Researcher: The target is a LuxR-family transcriptional regulator from Caulobacter, possibly just one domain of it. The binder is a nanobody, and both chains are numbered sequentially.

Target sequence: MTTRVLTPRLREVLILASDGLTAIQIGDALGLSYRTVNQYLSDAYKRLGARNRTQAVTIAVQRGEIPLARAAAE

Starting nanobody: QVQLVESGGGLVQAGGSLRLSCAASGSISNVDFLGWYRQAPGKQRELVAAILSDGKTYYADSVKGRFTLSRDNAKNTVYLQMNSLKPEDTAVYYCNVIGDEQYWGQGTQVTVSS

What is the site like?

Modeller: On the target, a helical surface presents nonpolar Ile15, Leu16 and Leu30 alongside charged Arg11, Glu12 and Asp19. Loops add Arg4, Leu21 and the stretch from Gly64 to Arg70. All structures and binding effects here are computed, with no experimental measurements behind them.

Researcher: In the binder's CDR1, Phe33 rests against the target's Ile15. What does p.Phe33Met do?

Modeller: It ranks far lower than the starting design, and the complex cannot be modelled reliably. Methionine is also hydrophobic, but a flexible chain may be a poor replacement for a broad, rigid ring.

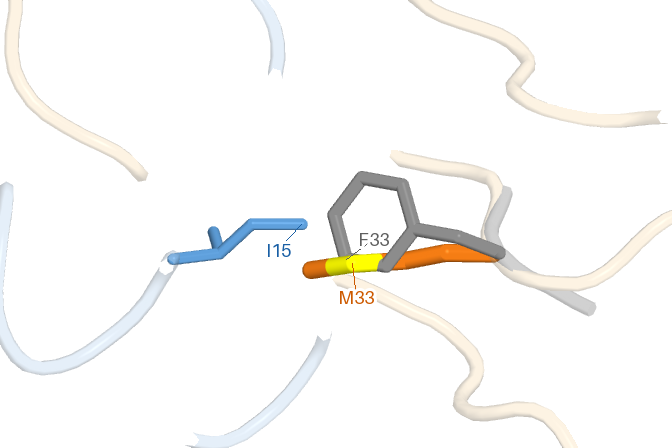
The p.Phe33Met substitution beside Ile15, with the old side chain gray, the new one orange and target residues blue. In every panel, a dashed line is a polar contact in that particular model; a bond that most other predictions lack is treated as absent in the text.

Researcher: Tyr58, in CDR2, lies against the target's Leu16, Leu21 and Ala29. How does p.Tyr58Phe fare?

Modeller: It ranks about level, so tyrosine stays. Phenylalanine touches the same residues, suggesting that the hydroxyl adds little on this nonpolar patch.

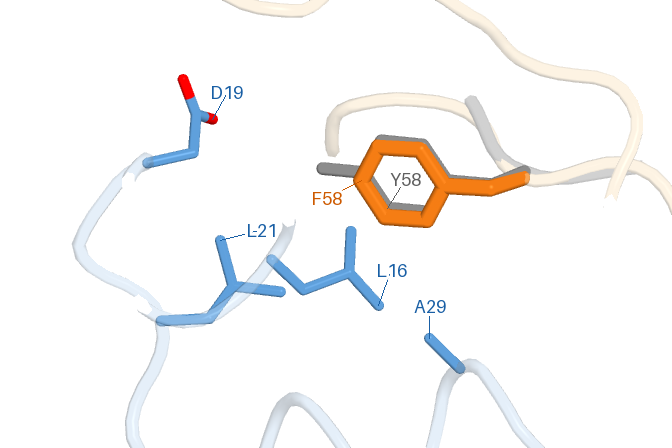
The p.Tyr58Phe substitution with target Leu16, Asp19, Leu21 and Ala29.

Researcher: In CDR3, Asn96 contacts the target's Pro67, and Ile98 its Arg11. What about p.Asn96Glu with p.Ile98Leu?

Modeller: The pair is expected to hurt badly, and no dependable pose emerges. A charge beside nonpolar Pro67 could be costly, but this variant cannot separate the substitutions.

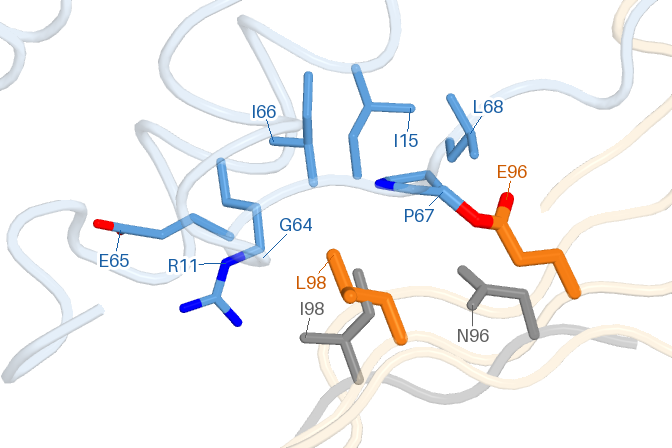
The p.Asn96Glu and p.Ile98Leu substitutions near target Arg11, Ile66 and Pro67.

Researcher: Lys56, in CDR2, grazes the target's Leu30 and Gly31. Gln102, in CDR3, touches its Pro67 and hydrogen-bonds to its Gly64 backbone. Suppose we combine p.Lys56Arg and p.Gln102Glu?

Modeller: That ranks lower. The placement is too uncertain to reveal new contacts, and either substitution could be responsible.

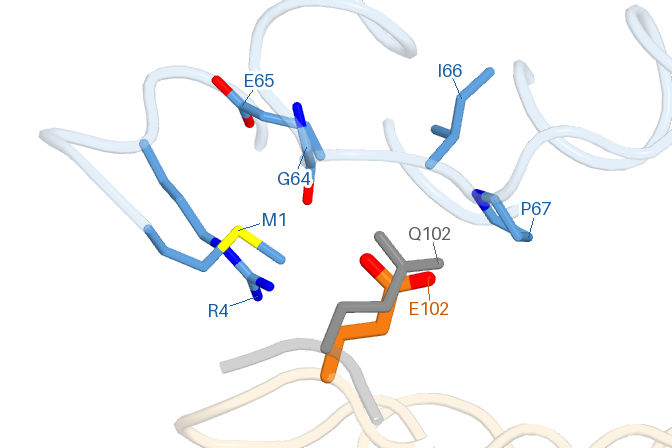
The p.Gln102Glu substitution near target Arg4, Gly64 and Pro67.

Researcher: What happens with p.Tyr58Ile, at the ring covering the target's Leu16, Leu21 and Ala29?

Modeller: It is expected to hurt, so the starting design remains the incumbent. There is no trustworthy pose, but a shorter, branched side chain probably cannot span the patch as a ring does.

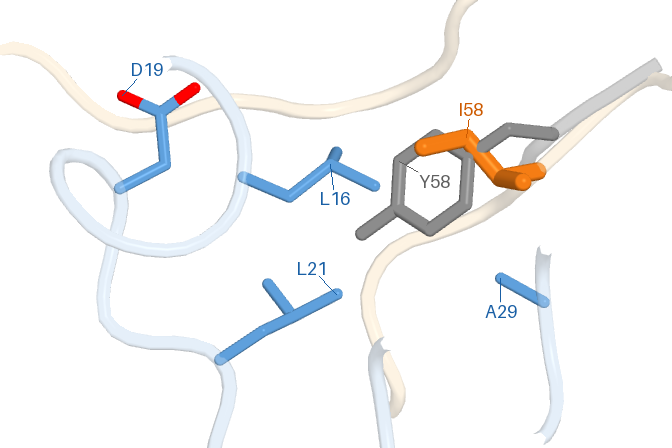
The p.Tyr58Ile substitution with target Leu16, Leu21 and Ala29.

Researcher: Asp32, in CDR1, touches the target's Pro8 and forms a salt bridge with its Arg11. Leu52, in CDR2, meets its Glu12 and Leu30. How about p.Asp32Glu with p.Leu52Phe?

Modeller: This variant ranks higher and becomes the incumbent. Glu32 keeps the aspartate's contacts, while Phe52 keeps the leucine's and also reaches Leu16. Elsewhere, the binder's Lys56 settles against Leu30 and its Gln102 leaves Pro67. The larger ring plausibly fills the nonpolar surface better, though neither substitution can claim the credit alone.

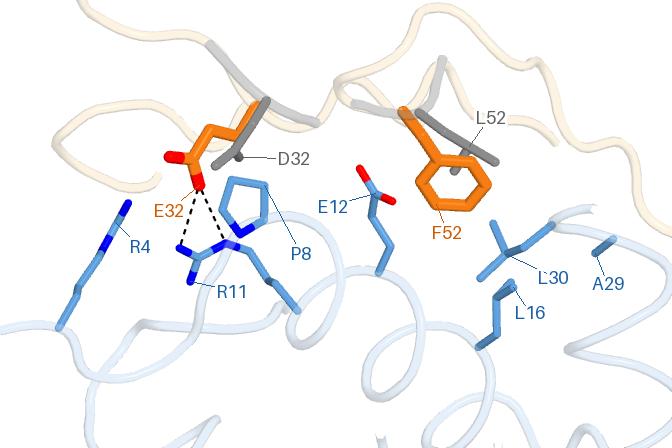
The p.Asp32Glu and p.Leu52Phe substitutions with target Pro8, Arg11, Glu12, Leu16 and Leu30.

Researcher: So Glu32 contacts the target's Pro8 and Arg11, and Phe52 its Glu12, Leu16 and Leu30. What follows from p.Glu32Ala plus p.Phe52Tyr?

Modeller: The variant ranks much lower, with no reliable pose. Alanine cannot form a salt bridge, and tyrosine might push a hydroxyl against the target's leucines. Either or both could matter.

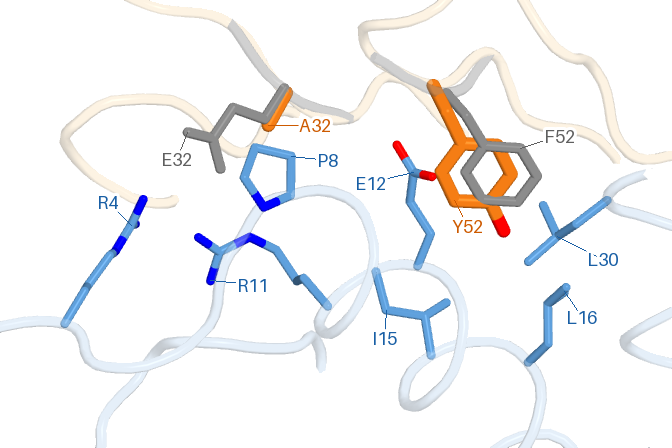
The p.Glu32Ala and p.Phe52Tyr variant laid onto the earlier design's pose, near target Arg11, Glu12, Leu16 and Leu30.

Researcher: In the incumbent, Ile98 touches the target's Arg11, Ile66 and Pro67. What does p.Ile98Leu do alone?

Modeller: It is expected to help, and it is carried forward. Leu98 contacts only Ile66, while the binder's Phe33 gains Pro67 and its Glu32 shifts from Pro8 to lie along Arg11. The binder also loses hydrogen bonds from the Ser53 backbone to Glu12 and from Gln102 to Gly64, and its Asp54 nears the like-charged Glu12. These mixed changes don't explain the gain, although leucine's branching may fit better. The result casts suspicion on Glu96 in the earlier pair, albeit in a different background.

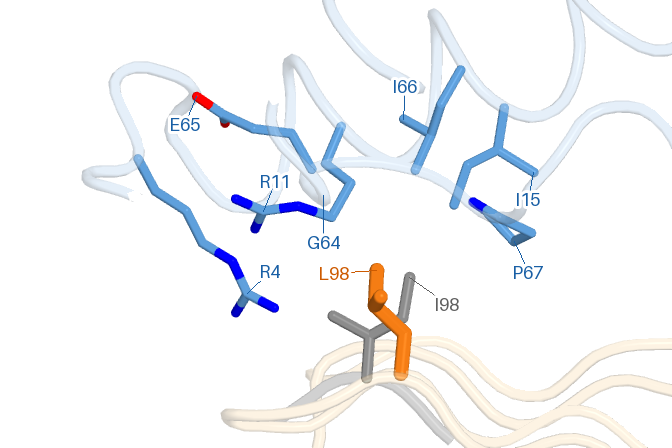
The p.Ile98Leu substitution with target Arg11, Ile15, Ile66 and Pro67.

Researcher: The backbone of Gly99, in CDR3, hydrogen-bonds to the target's Arg4. And p.Gly99Arg?

Modeller: The ranking is essentially unchanged, and glycine stays. Arg99 makes the same backbone bond, which needs no particular side chain.

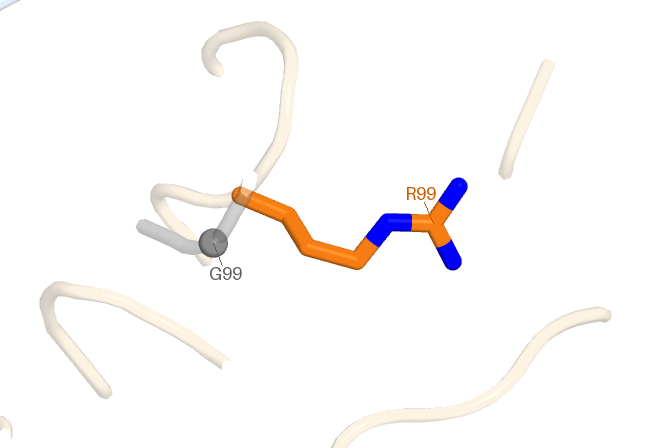
The p.Gly99Arg substitution, with no target residue close enough to be drawn.

Researcher: Tyr58 still covers the target's Leu16, Leu21 and Ala29. How does p.Tyr58Leu compare?

Modeller: It ranks far below the incumbent and cannot be placed with confidence. With isoleucine also lower and phenylalanine level, the patch appears to want an aromatic ring, beyond mere hydrophobicity.

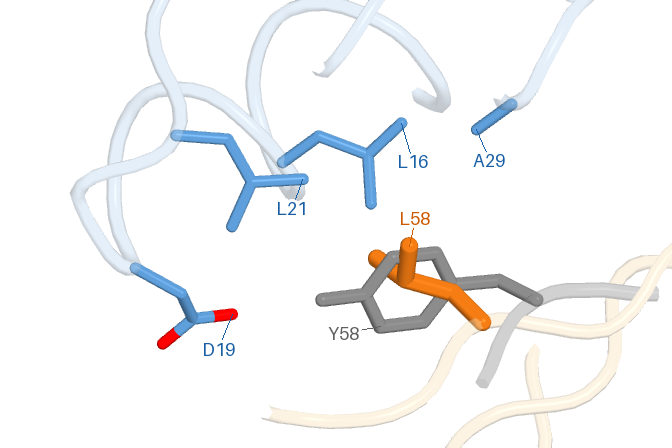
The p.Tyr58Leu substitution with target Leu16, Leu21 and Ala29.

Researcher: Phe33 now sits against the target's Ile15 and Pro67. What is the effect of p.Phe33His?

Modeller: It is expected to hurt greatly. His33 touches the same residues, but its smaller, polar ring probably suits them less well. Together with methionine, this suggests that both ring shape and nonpolar character matter here.

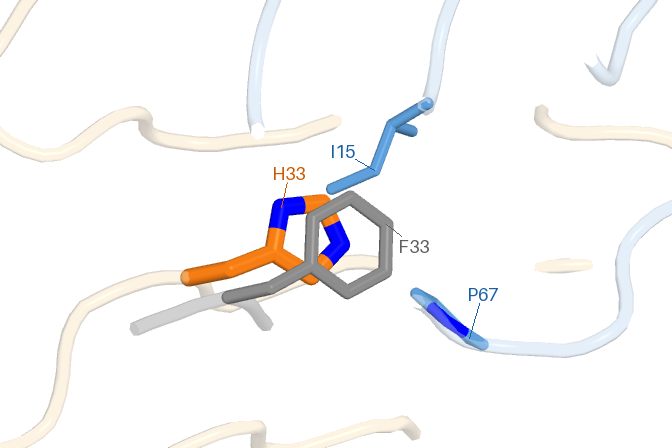
The p.Phe33His substitution with target Ile15 and Pro67.

Researcher: Glu32 lies along the target's Arg11 and pairs with its charge. Phe52 contacts its Glu12, Ile15, Leu16 and Leu30. What about p.Glu32Gln with p.Phe52Lys?

Modeller: Together they rank far lower, and the pose is unresolved. Glutamine gives up the charge pairing, while lysine brings a charge to a largely nonpolar surface. The latter looks costly despite nearby Glu12, but it isn't isolated.

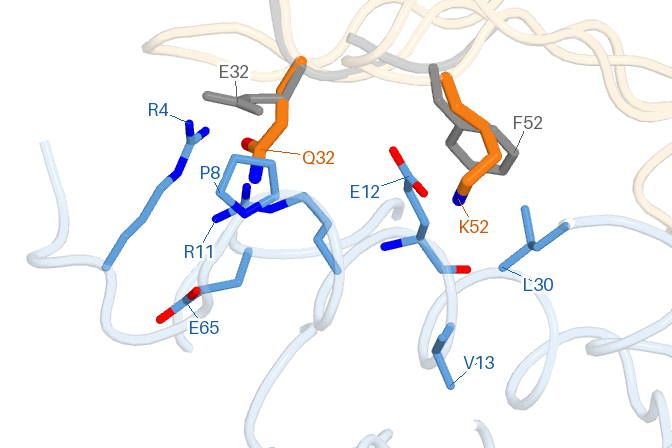
The p.Glu32Gln and p.Phe52Lys variant laid onto the earlier design's pose, near target Arg11, Glu12 and Leu30.

Researcher: In CDR3, Asp100 only brushes the target's Arg4. Gln102 now touches its Pro67 and hydrogen-bonds to its Leu68 backbone. Do p.Asp100Glu and p.Gln102Glu change anything?

Modeller: They are expected to make little difference, and neither is kept. Both glutamates reproduce the old contacts, so a negative charge seems tolerated at position 102.

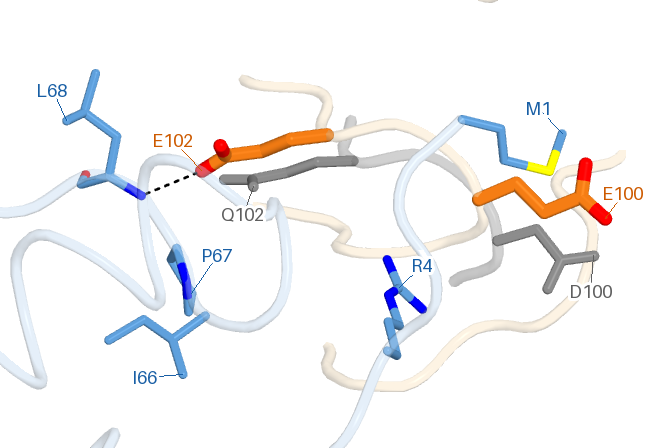
The p.Asp100Glu and p.Gln102Glu substitutions near target Arg4, Pro67 and Leu68.

Researcher: Asn96 and Gln102 both meet the target's Pro67, and Gln102 has that bond to Leu68. Where does p.Asn96Phe with p.Gln102Val land?

Modeller: It ranks much lower. Both new residues touch Pro67, but valine lacks the hydrogen bond, and the binder's Leu98 loses Ile66. The binder's Glu32 gains a salt bridge to Arg4 and its Ser53 regains the bond to Glu12, evidently without compensating. Crowding by Phe96 or the missing bond at 102 could be responsible.

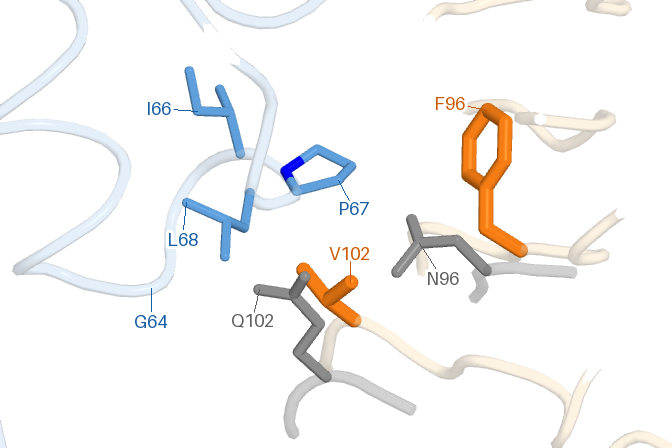
The p.Asn96Phe and p.Gln102Val substitutions with target Ile66, Pro67 and Leu68.

Researcher: Lys56 leans on the target's Leu30. What about p.Lys56Arg by itself?

Modeller: That is expected to hurt. Arg56 keeps the contact and adds a hydrogen bond to the Leu30 backbone, but other contacts shift, with the binder's Leu98 trading Ile66 for Arg11. The bulkier group may displace the binder, so an added hydrogen bond is no guarantee. Arginine could also account for the earlier drop alongside p.Gln102Glu.

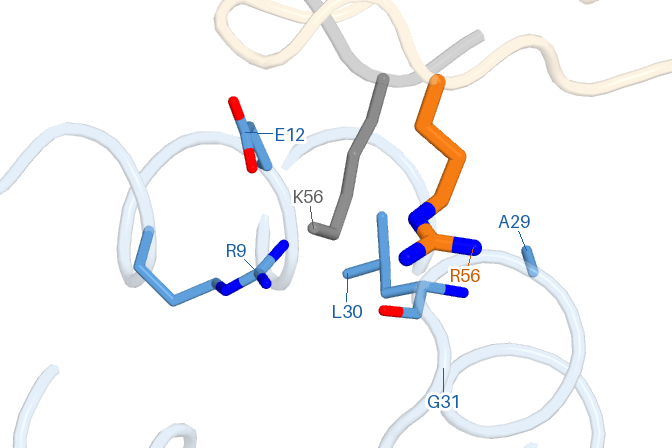
The p.Lys56Arg substitution near target Arg9, Glu12 and Leu30.

Researcher: Take Gln102 again, against the target's Pro67 and bonded to its Leu68 backbone. How does p.Gln102Asp fare?

Modeller: It ranks higher, giving a new incumbent. Asp102 keeps both interactions, and the binder's Glu32 gains a salt bridge to Arg4. Since glutamate was neutral in its pairing, aspartate's shorter reach may matter more than charge alone.

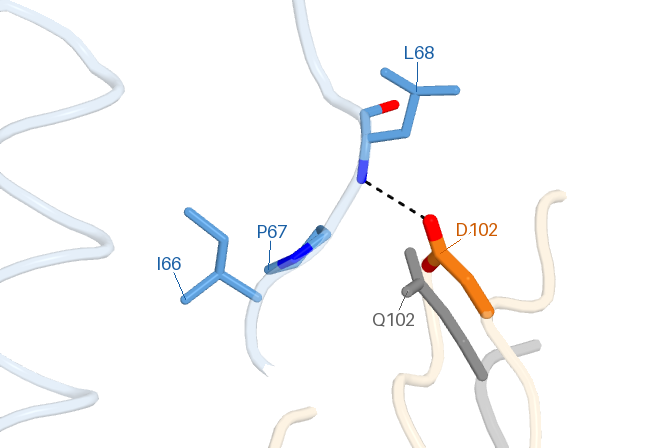
The p.Gln102Asp substitution with target Ile66, Pro67 and Leu68.

Researcher: Glu32 now forms salt bridges with the target's Arg4 and Arg11. Lys56 touches its Leu30 and sits near its like-charged Arg9. What do p.Glu32Ala and p.Lys56Val do together?

Modeller: They are expected to help, and both join the incumbent. Ala32 still touches Arg11 without the salt bridges, and Val56 rests against Glu12. New hydrogen bonds link the binder's Asn30 backbone to Arg4 and its Arg45 to the Arg70 backbone. Relief of repulsion from Arg9 may contribute, but the credit cannot be divided. The salt bridges appear dispensable here, which makes Tyr52 and Lys52 the likelier culprits in the earlier pairs.

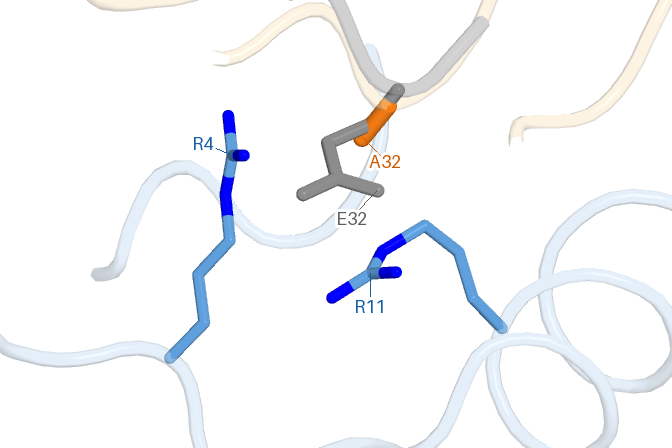
The p.Glu32Ala substitution with target Arg4 and Arg11.

Researcher: With Val56 against the target's Glu12, what does p.Val56His do?

Modeller: It ranks lower, so valine stays. His56 makes only glancing contact with Arg9 and Glu12, and the binder's Arg45 loses its bond to the Arg70 backbone. A compact side chain seems to fit better.

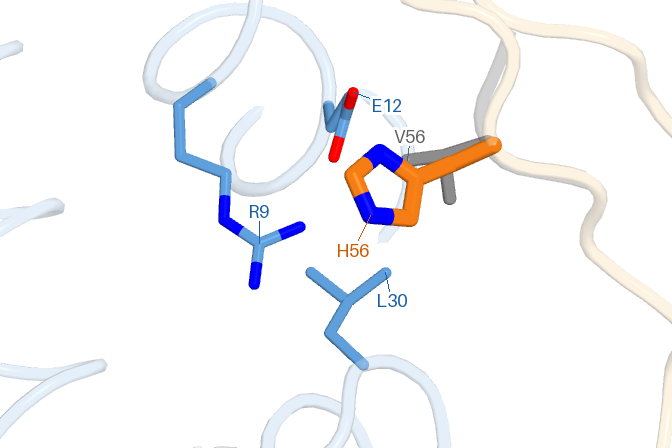
The p.Val56His substitution near target Arg9, Glu12 and Leu30.

Researcher: Which design comes out best overall?

Modeller: The one carrying p.Asp32Ala, p.Leu52Phe, p.Lys56Val, p.Ile98Leu and p.Gln102Asp. It ranks far higher than the start, and its interface is predicted with confidence.

Its sequence is: QVQLVESGGGLVQAGGSLRLSCAASGSISNVAFLGWYRQAPGKQRELVAAIFSDGVTYYADSVKGRFTLSRDNAKNTVYLQMNSLKPEDTAVYYCNVLGDEDYWGQGTQVTVSS

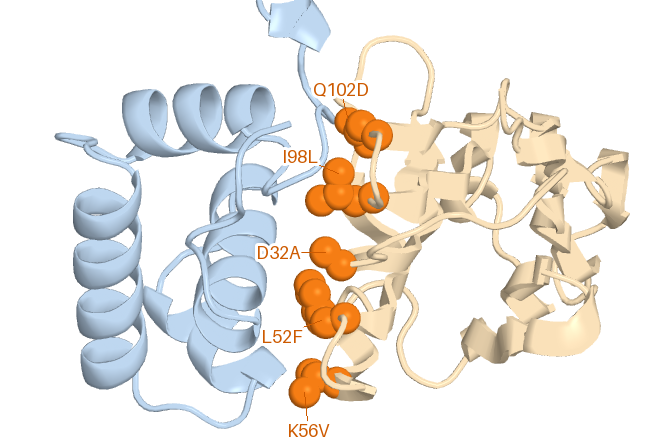
The whole final complex, with the target pale blue, the binder pale orange and side chains that differ from the start as orange spheres.

Researcher: What does this target want from a binder?

Modeller: The predictions favor aromatic rings over its nonpolar surface. That means Phe33 against the target's Ile15 and Pro67, and tyrosine or phenylalanine at 58 against its Leu16, Leu21 and Ala29. Phe52, against its Glu12 and Ile15, is also favored, though only on evidence from paired substitutions.

In CDR3, they favor Leu98 beside the target's Ile66 and a short, polar Asp102 at its Pro67 and Leu68, with Asn96 retained. Small residues at 32 and 56 work together, while position 99 contributes through its backbone. The binder's framework residues Tyr37, Gln44, Arg45, Leu47 and Trp104 complete the modelled interface at the target's Asp19 and Leu68 to Arg70, though no variant probes them.

The predictions argue against methionine or histidine at 33, branched aliphatic residues at 58, and arginine or histidine at 56. Less certainly, they disfavor tyrosine or lysine at 52 and glutamate or phenylalanine at 96. On this surface, a close fit appears to count for more than an extra salt bridge or hydrogen bond.